Reading a nanobody interface on a MoxR-like ATPase

The surface this nanobody covers on its target, a MoxR-like ATPase from Oscillospiraceae, has two parts: the face of a helix near the start of the chain, and a stretch near the far end where another helix gives way to a proline-rich loop. All structures and binding outcomes here come from computation, and none has been measured.

The target sequence is: MMNRVENINVNEAVRGYIADIGNASRHNSEIKLGLSTRGLIALKNMSQARAALRGREFVTPDDVKAVAPYVCVHRLICRSTVMRDPDSAKREILDKMIKELPVPTEQI

The starting nanobody is: DVQLQASGGGSVQAGGSLRLSCVASQNIDSVQFMGWYRQVPGSQRERVALIGYSTISYAGSVEGRFTISRDNAKNSIYLQMNNLKPEDSAVYYCRAKFSRDYWGQGTQVTVSS

This is the structural model for those sequences.
């Protein structure tokens, strides 16, 4: 299982998408401290794990979107929140940011 | 404050080509994404093509016909529009998302049948 996950393909388009998420998190007006290189590696690895669990040998943009909240929320520091649950506030900021970003063509 | 200057619109026959340019007043290396949107009077502005740091995305209606590109050295993005159709007629707006959102003034594209 571990060797299979490492071999799950992350092509240049998906690697670029992950990089774009990182870049956006560092330039988002609602985020004080965005994702580090370590955070992006974690995002890649979790995306590979999701693909493996679904029986695929490649990562899709949907894999990245699905795992991003679970990987990224605790790695962000956001500027301001009025919500009682800080993780829900961070989740909302992250989801909005990701929704606006360009997504690679699904048929990678 | 960032200014976006769009150009390259005009009139063309169906099947023709146009190339749009958008020049930013500052370095675009750190932009989250840039892109092109279009609007027909009475309708909402719609996404045409976006380019992030590494990712490119197209609306389905233009995929295969339009190509977005980016030249950081010139602080510019471009939209090559091939095989134009009357349905592509619209005002095309450049957008750049830095920490804040910026829009250009638009450039008219008119495609006659």
């Amino acid at each position: 299982m571990m060797n299979r996950v490492e071999n799950i393909n992350v092509n240049e388009a998906v690697r670029g998408y992950i990089a774009d998420i990182g870049n956006a998190s560092r330039h988002n007006s609602e985020i004080k401290l965005g994702l580090s290189t370590r955070g992006l590696i974690a995002l890649k690895n979790m995306s590979q794990a999701r693909a493996a669990l679904r029986g695929r040998e490649f990562v899709t943009p949907d894999d990245v979107k699905a795992v991003a909240p679970y990987v990224c929320v605790h790695r962000l520091i956001c500027r301001s929140t009025v919500m009682r649950d800080p993780d829900s506030a961070k989740r909302e900021i992250l989801d909005k940011m990701i929704k606006e970003l360009p997504v690679p063509t699904e048929q990678i | 404050d960032v200014q976006l200057q769009a150009s390259g619109g005009g009139s063309v026959q169906a099947g023709g080509s146009l190339r749009l340019s958008c020049v930013a007043s500052q370095n675009i290396d750190s932009v989250q994404f840039m892109g092109w949107y279009r609007q027909v009077p009475g309708s909402q502005r719609e996404r045409v093509a976006l380019i992030g740091y590494s990712t490119i995305s197209y609306a389905g209606s233009v995929e295969g016909r339009f190509t977005i590109s980016r030249d950081n050295a010139k602080n510019s993005i471009y939209l090559q529009m091939n095989n134009l159709k009357p349905e592509d007629s619209a005002v095309y707006y450049c957008r750049a998302k830095f920490s804040r959102d910026y829009w250009g003034q638009g450039t008219q594209v008119t495609v006659s049948s």

Residues are numbered sequentially along each chain, not by an antibody scheme. At the start, the binder's first recognition loop, CDR1, meets target Asn23, Ala24 and His27, along with Glu100 to Pro102. CDR2 lies between target Asp20 and the run of Pro102, Val103 and Pro104, while CDR3 forms salt bridges with target Glu100. Each candidate is made from the best design so far and compared with it.

The first candidate combines Gly52Ala and Thr55Tyr in CDR2. Binder Gly52 only grazes target Asp20 and Pro102. Thr55 hydrogen bonds to Asp20 and the Tyr17 backbone, and rests against Pro102, Val103 and Pro104. For binding to the target, the pair is predicted to be very harmful. No reliable pose emerges. A tyrosine ring may be too large for the threonine's place, but this candidate cannot separate the two changes.

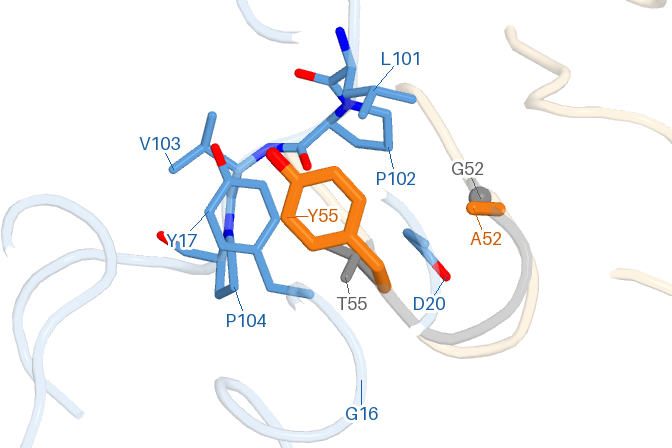
Gly52Ala and Thr55Tyr laid onto the earlier pose near target Asp20 and Pro102, with old side chains in gray, new ones in orange and target residues in blue. In every panel, a dashed line is a polar contact in that particular model; some don't hold up in repeat predictions, and the text doesn't count them.

The next candidate pairs Thr55Tyr with Ile56Thr. Beside the well-connected Thr55, binder Ile56 just brushes target Val103 and Pro104. It would seem that these changes leave predicted affinity far lower. Again the binder finds no dependable placement. Suspicion falls on the shared tyrosine, although it has not been tested alone.

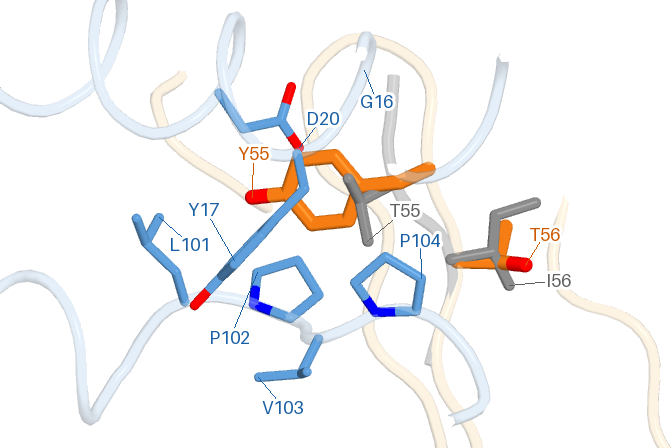
Thr55Tyr and Ile56Thr laid onto the earlier pose, with target Asp20 and Pro102 to Pro104.

Ser54Gly removes a side chain from a binder residue that sits against target Gly16 and hydrogen bonds to Asp20 through its backbone. The modelled complex is likely much looser than with the best design so far. Its geometry is too uncertain to read. Glycine could make the same backbone bond, so the cost may lie in lost packing or a more flexible loop.

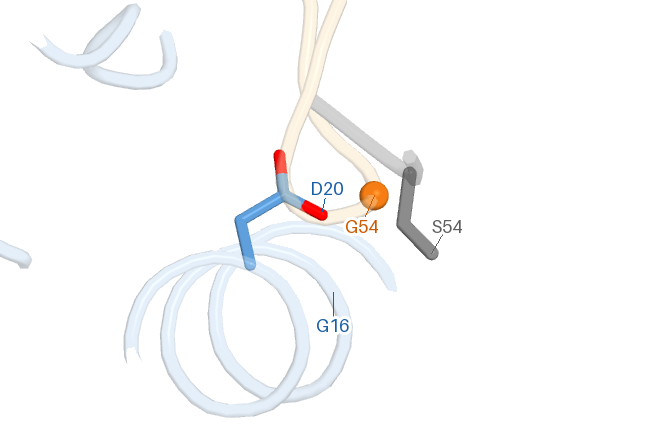
Ser54Gly laid onto the earlier pose beside target Gly16 and Asp20.

Tyr53His changes the neighboring binder residue, whose steady contact is a backbone hydrogen bond to target Asp20. Relative to the best design so far, it makes the predicted interaction weaker. Histidine keeps that bond and adds packing against target Asn23, so the contacts do not explain the loss.

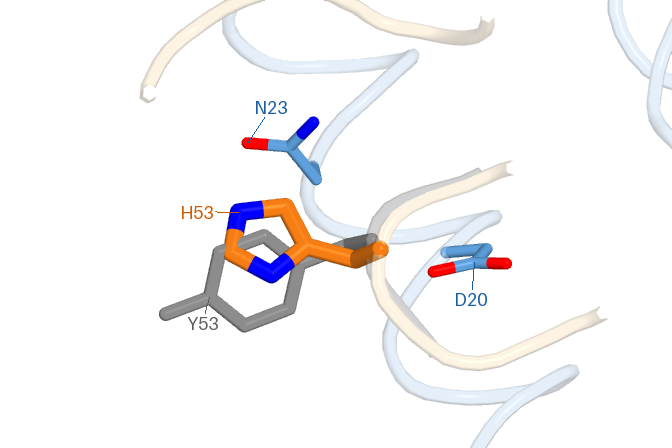
Tyr53His with target Asp20 and Asn23.

Ser57Leu replaces a binder serine that leans on target Pro102 and hydrogen bonds to the Val103 backbone. The change is expected to weaken binding greatly, and it yields no trustworthy pose. Leucine lacks the hydroxyl and needs more room, either of which could matter so close to the target's backbone.

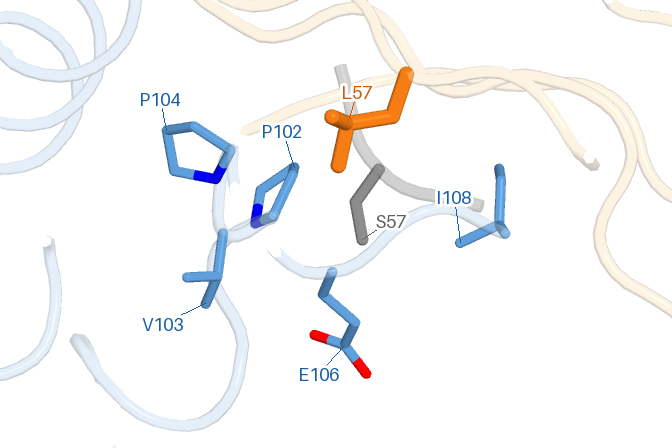
Ser57Leu near target Pro102, Val103 and Pro104.

Gly52Ala now comes with Tyr58Phe. Binder Gly52 lies just within reach of target Asp20 and Pro102, and Tyr58 has no lasting target contact. The predicted effect on affinity is beneficial, and both changes are carried forward. Ala52 packs against Asp20 and Pro102, while Phe58 still makes no steady contact. Binder Ser99 gains a backbone hydrogen bond to target Ser29, though Thr55 and Ser57 lose their bonds to the backbones of target Tyr17 and Val103. A methyl group filling a small gap is a plausible reason, but the credit belongs to the pair.

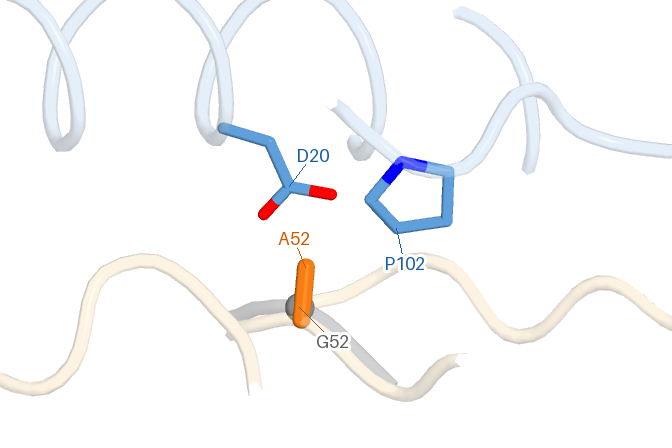
Gly52Ala with target Asp20 and Pro102.

Ser54Arg puts a long, positively charged side chain at the binder position that covers target Gly16 and bonds to Asp20. For binding to the target, it is predicted to be beneficial, and it joins the best design so far. Arginine keeps both contacts, adds packing on Asp20 and reaches target Glu12 to form a salt bridge. Binder Ser99 also settles against target Ser29. Length and positive charge probably both suit this acidic helix face.

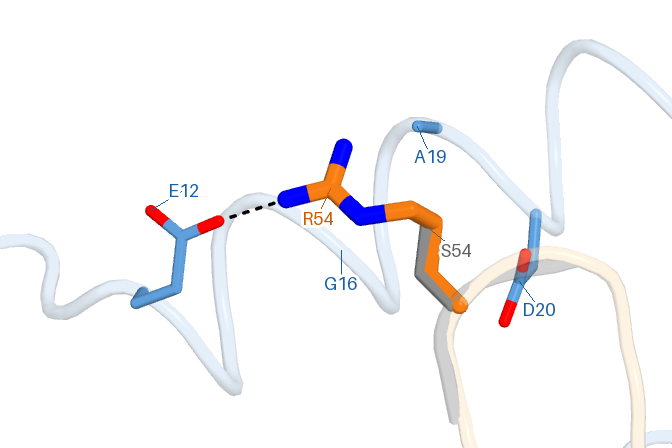
Ser54Arg with target Glu12, Gly16, Ala19 and Asp20.

Thr55Tyr is next made alone. Binder Thr55 still hydrogen bonds to target Asp20 through both backbone and side chain, and packs along Pro102 to Pro104. It would seem that the change leaves computed affinity far lower. No convincing pose appears, and this time tyrosine alone is responsible. Threonine apparently fits because it offers a hydroxyl to the acid and a methyl to the nonpolar loop within a small volume.

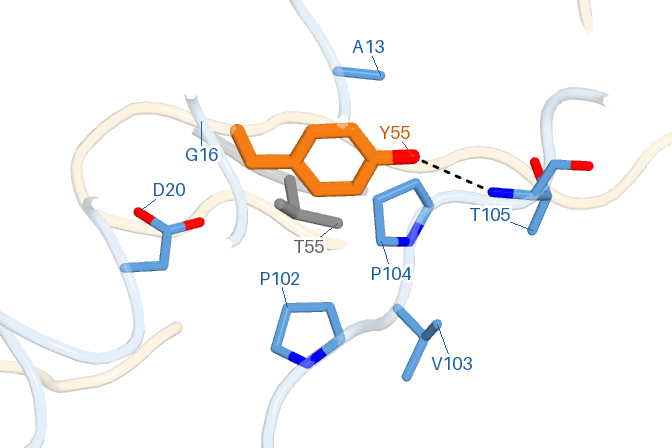
Thr55Tyr laid onto the earlier pose among target Gly16, Asp20 and Pro102 to Thr105.

Ala52Thr enlarges the binder residue tucked against target Asp20 and Pro102. The predicted complex is likely looser than with the best design so far. Threonine retains the packing and adds a hydrogen bond to Asp20, while binder residues 56 to 58 gain bonds to target Val103 and Thr105. However, the binder loses the Arg54 salt bridge to Glu12, the Tyr53 backbone bond to Asp20 and the Ser30 contact with His27. The branched side chain seems to shift the binder toward the loop at the helix's expense.

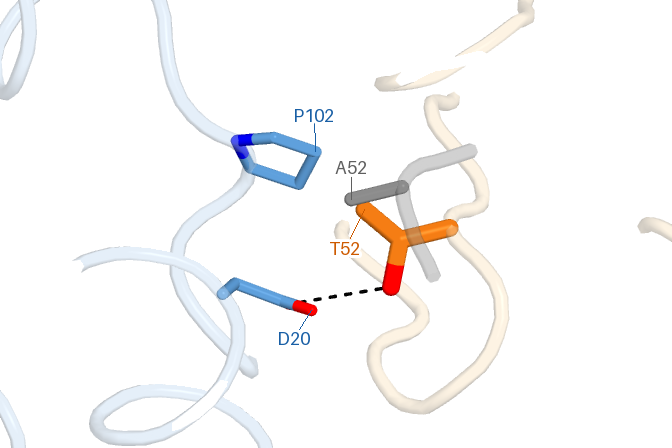
Ala52Thr with target Asp20 and Pro102.

Arg95Glu reverses the charge of a binder CDR3 residue that forms a salt bridge with target Glu100. The change makes the predicted interaction neither stronger nor weaker, and Arg95 is retained. The glutamate has no steady target contact. Perhaps binder Lys97, which also pairs with Glu100, is enough. A salt bridge that looks important in a structure can contribute little.

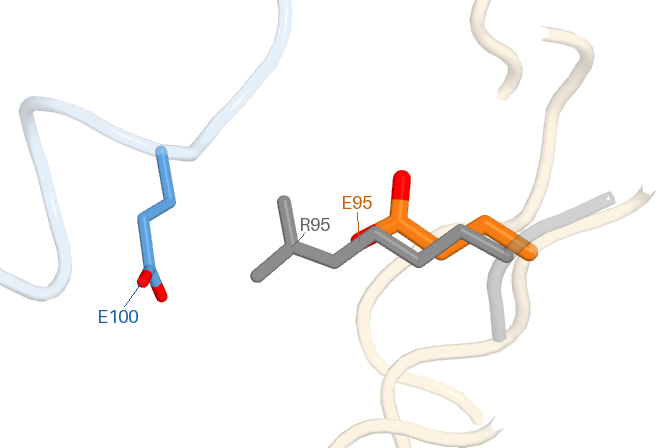
Arg95Glu with target Glu100.

Ser57Leu returns on the updated binder, where the serine's only steady contact is with target Pro102. It is expected to weaken binding. Leucine packs on both Pro102 and Val103, and binder Arg47, Tyr53 and Ser99 gain contacts with target Ile108, Ala19 and Ser29, respectively. Meanwhile, binder Gln32 lets go of His27 and Ala52 loses Asp20. Accommodating the extra bulk appears to pull the binder away from its hold on the helix.

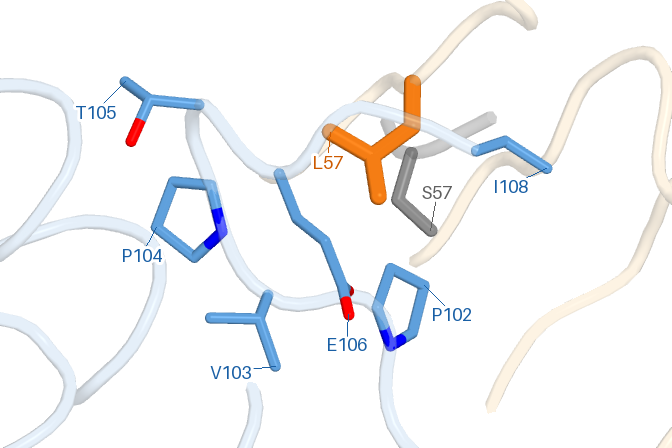
Ser57Leu beside target Pro102 to Glu106 and Ile108.

Arg54Leu replaces the binder arginine that pairs with target Glu12 and lies over Gly16 and Asp20. The predicted effect on affinity is detrimental. Leucine preserves the Gly16 contact and the backbone bond to Asp20, but gives up the salt bridge and the packing on Asp20. Together with serine and glycine, this suggests that the position benefits from reach and charge, which nonpolar bulk does not replace.

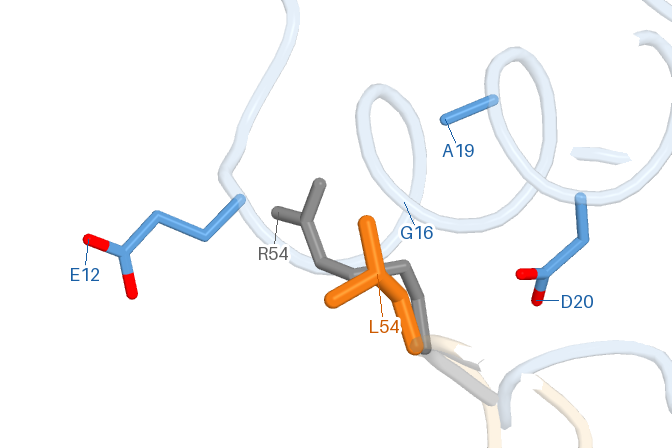
Arg54Leu with target Glu12, Gly16, Ala19 and Asp20.

Tyr53Ile exchanges a ring for a branched aliphatic side chain where the binder's backbone bonds to target Asp20. For binding to the target, the change is predicted to be beneficial, and it is carried forward. Isoleucine makes the same bond, and binder Ser99 gains a backbone-to-backbone hydrogen bond with target Ser29. Nothing local explains why isoleucine outdoes tyrosine and histidine, so an indirect effect on loop shape is only a possibility.

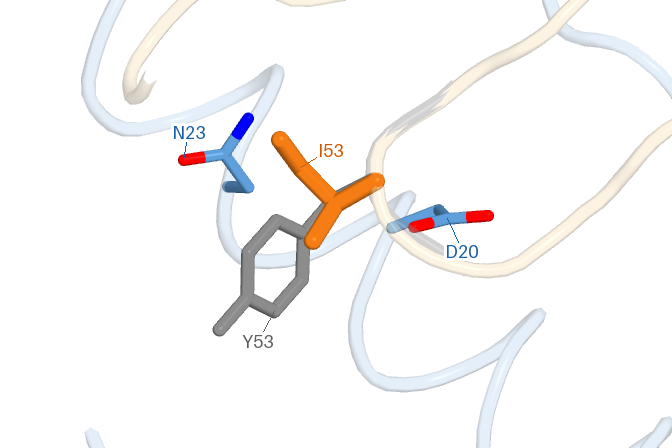
Tyr53Ile with target Asp20 and Asn23.

Ile56Thr, now on its own, alters a binder residue that skims target Val103. It would seem to leave predicted affinity where it was, and Ile56 stays. Threonine has only glancing contact with Pro102 to Pro104, which probably explains the tolerance. This also supports blaming tyrosine when the two changes came together.

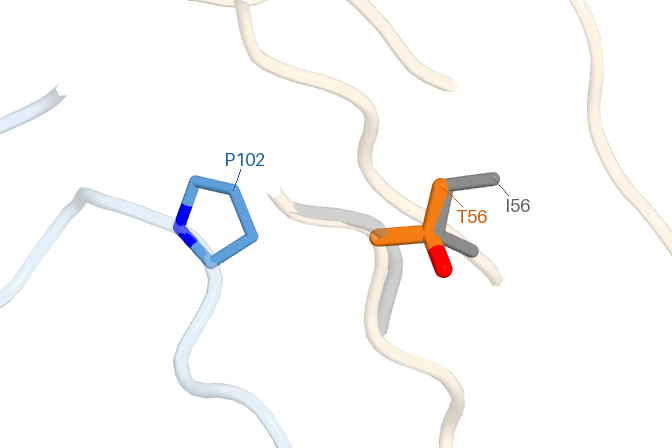
Ile56Thr near target Pro102.

Ala52Trp places the largest side chain at the binder position that meets target Asp20 and Pro102. The modelled complex is likely far looser than with the best design so far. The binder has no credible pose. A space that seems tight for threonine is unlikely to hold tryptophan.

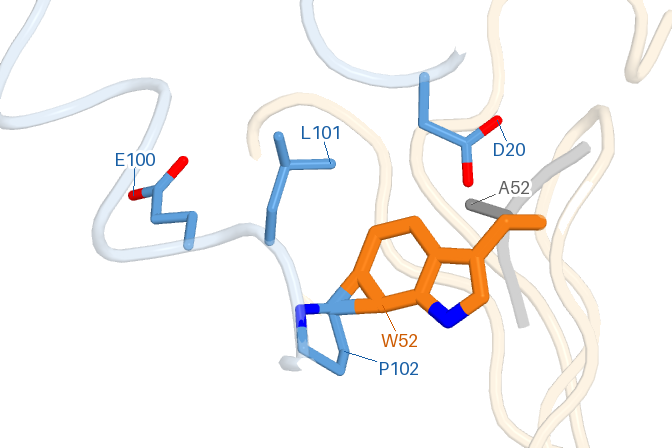
Ala52Trp laid onto the earlier pose near target Asp20 and Glu100 to Pro102.

Phe33Tyr adds a hydroxyl to the binder's CDR1 ring, which rests on target Glu100, Leu101 and Pro102. Relative to the best design so far, it makes the predicted interaction weaker. Tyrosine loses Leu101, and the backbone-to-backbone bond from binder Ser99 to target Ser29 disappears, although Ile53 picks up target Asn23. The hydroxyl gains no hydrogen bond to the target and may displace the ring.

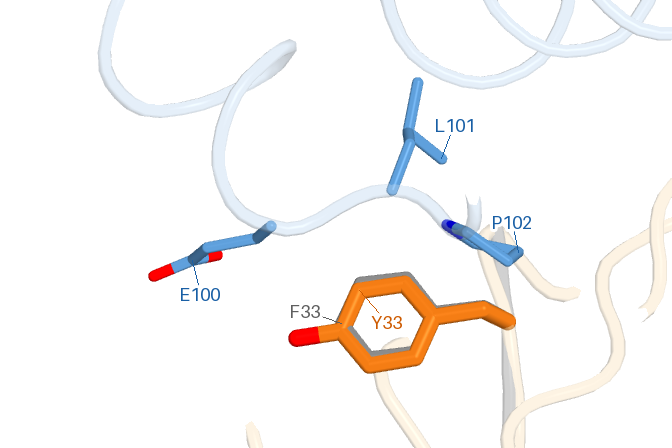
Phe33Tyr with target Glu100, Leu101 and Pro102.

Leu50Phe is combined with Arg100Leu. Binder Leu50 lies against target Pro102, and binder Arg100 only skirts target Ser29. The pair is expected to weaken binding. Both new residues keep the old contacts, but Ser99 again loses its backbone-to-backbone bond with Ser29 as Ile53 meets Asn23. Crowding near Pro102 or a change in CDR3 shape could be responsible, and the two cannot be separated.

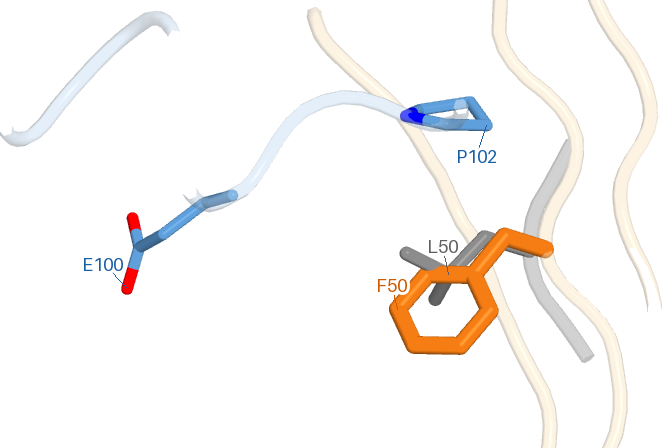
Leu50Phe with target Glu100 and Pro102.

The best design overall carries Gly52Ala, Tyr53Ile, Ser54Arg and Tyr58Phe. It has a confidently modelled interface and is predicted to bind far better than the starting nanobody.

Its sequence is: DVQLQASGGGSVQAGGSLRLSCVASQNIDSVQFMGWYRQVPGSQRERVALIAIRTISFAGSVEGRFTISRDNAKNSIYLQMNNLKPEDSAVYYCRAKFSRDYWGQGTQVTVSS

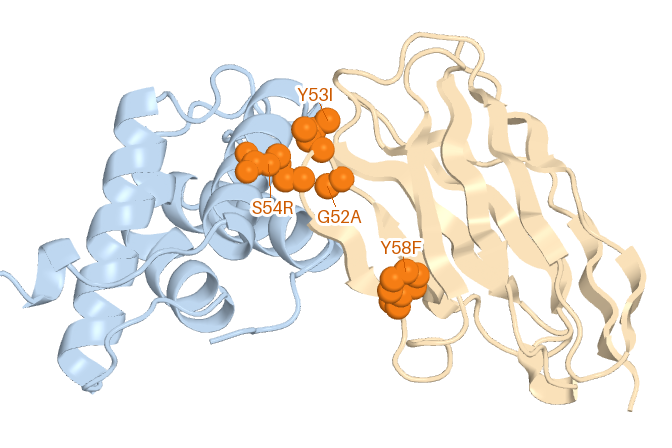
The whole final complex, with the target in pale blue, the binder in pale orange and side chains that differ from the start as orange spheres.

The predictions favor a binder that holds the target's helix and proline-rich loop together. Target Asp20 takes backbone hydrogen bonds from binder residues 53 to 55 and a side-chain bond from Thr55. Target Pro102 is surrounded by binder Phe33, Leu50, Ala52, Thr55 and Ser57. Binder residues 30 to 32 hold the helix from Asn23 to His27, while Ser99 bonds to Ser29 and Arg95 and Lys97 pair with Glu100.

The favored binder side chains are small at 52, 55 and 57, with phenylalanine at 33, isoleucine at 53 and arginine at 54. That arginine's salt bridge to target Glu12 is not a steady feature of the final model, so its packing over Gly16 and Asp20 may matter as much as its charge. Positions 56 and 95 tolerate the alternatives tried. The predictions argue against bulk at 52, 55 or 57, glycine or leucine at 54, histidine at 53, a hydroxyl on the ring at 33, and new loop contacts gained at the cost of the hold on the helix.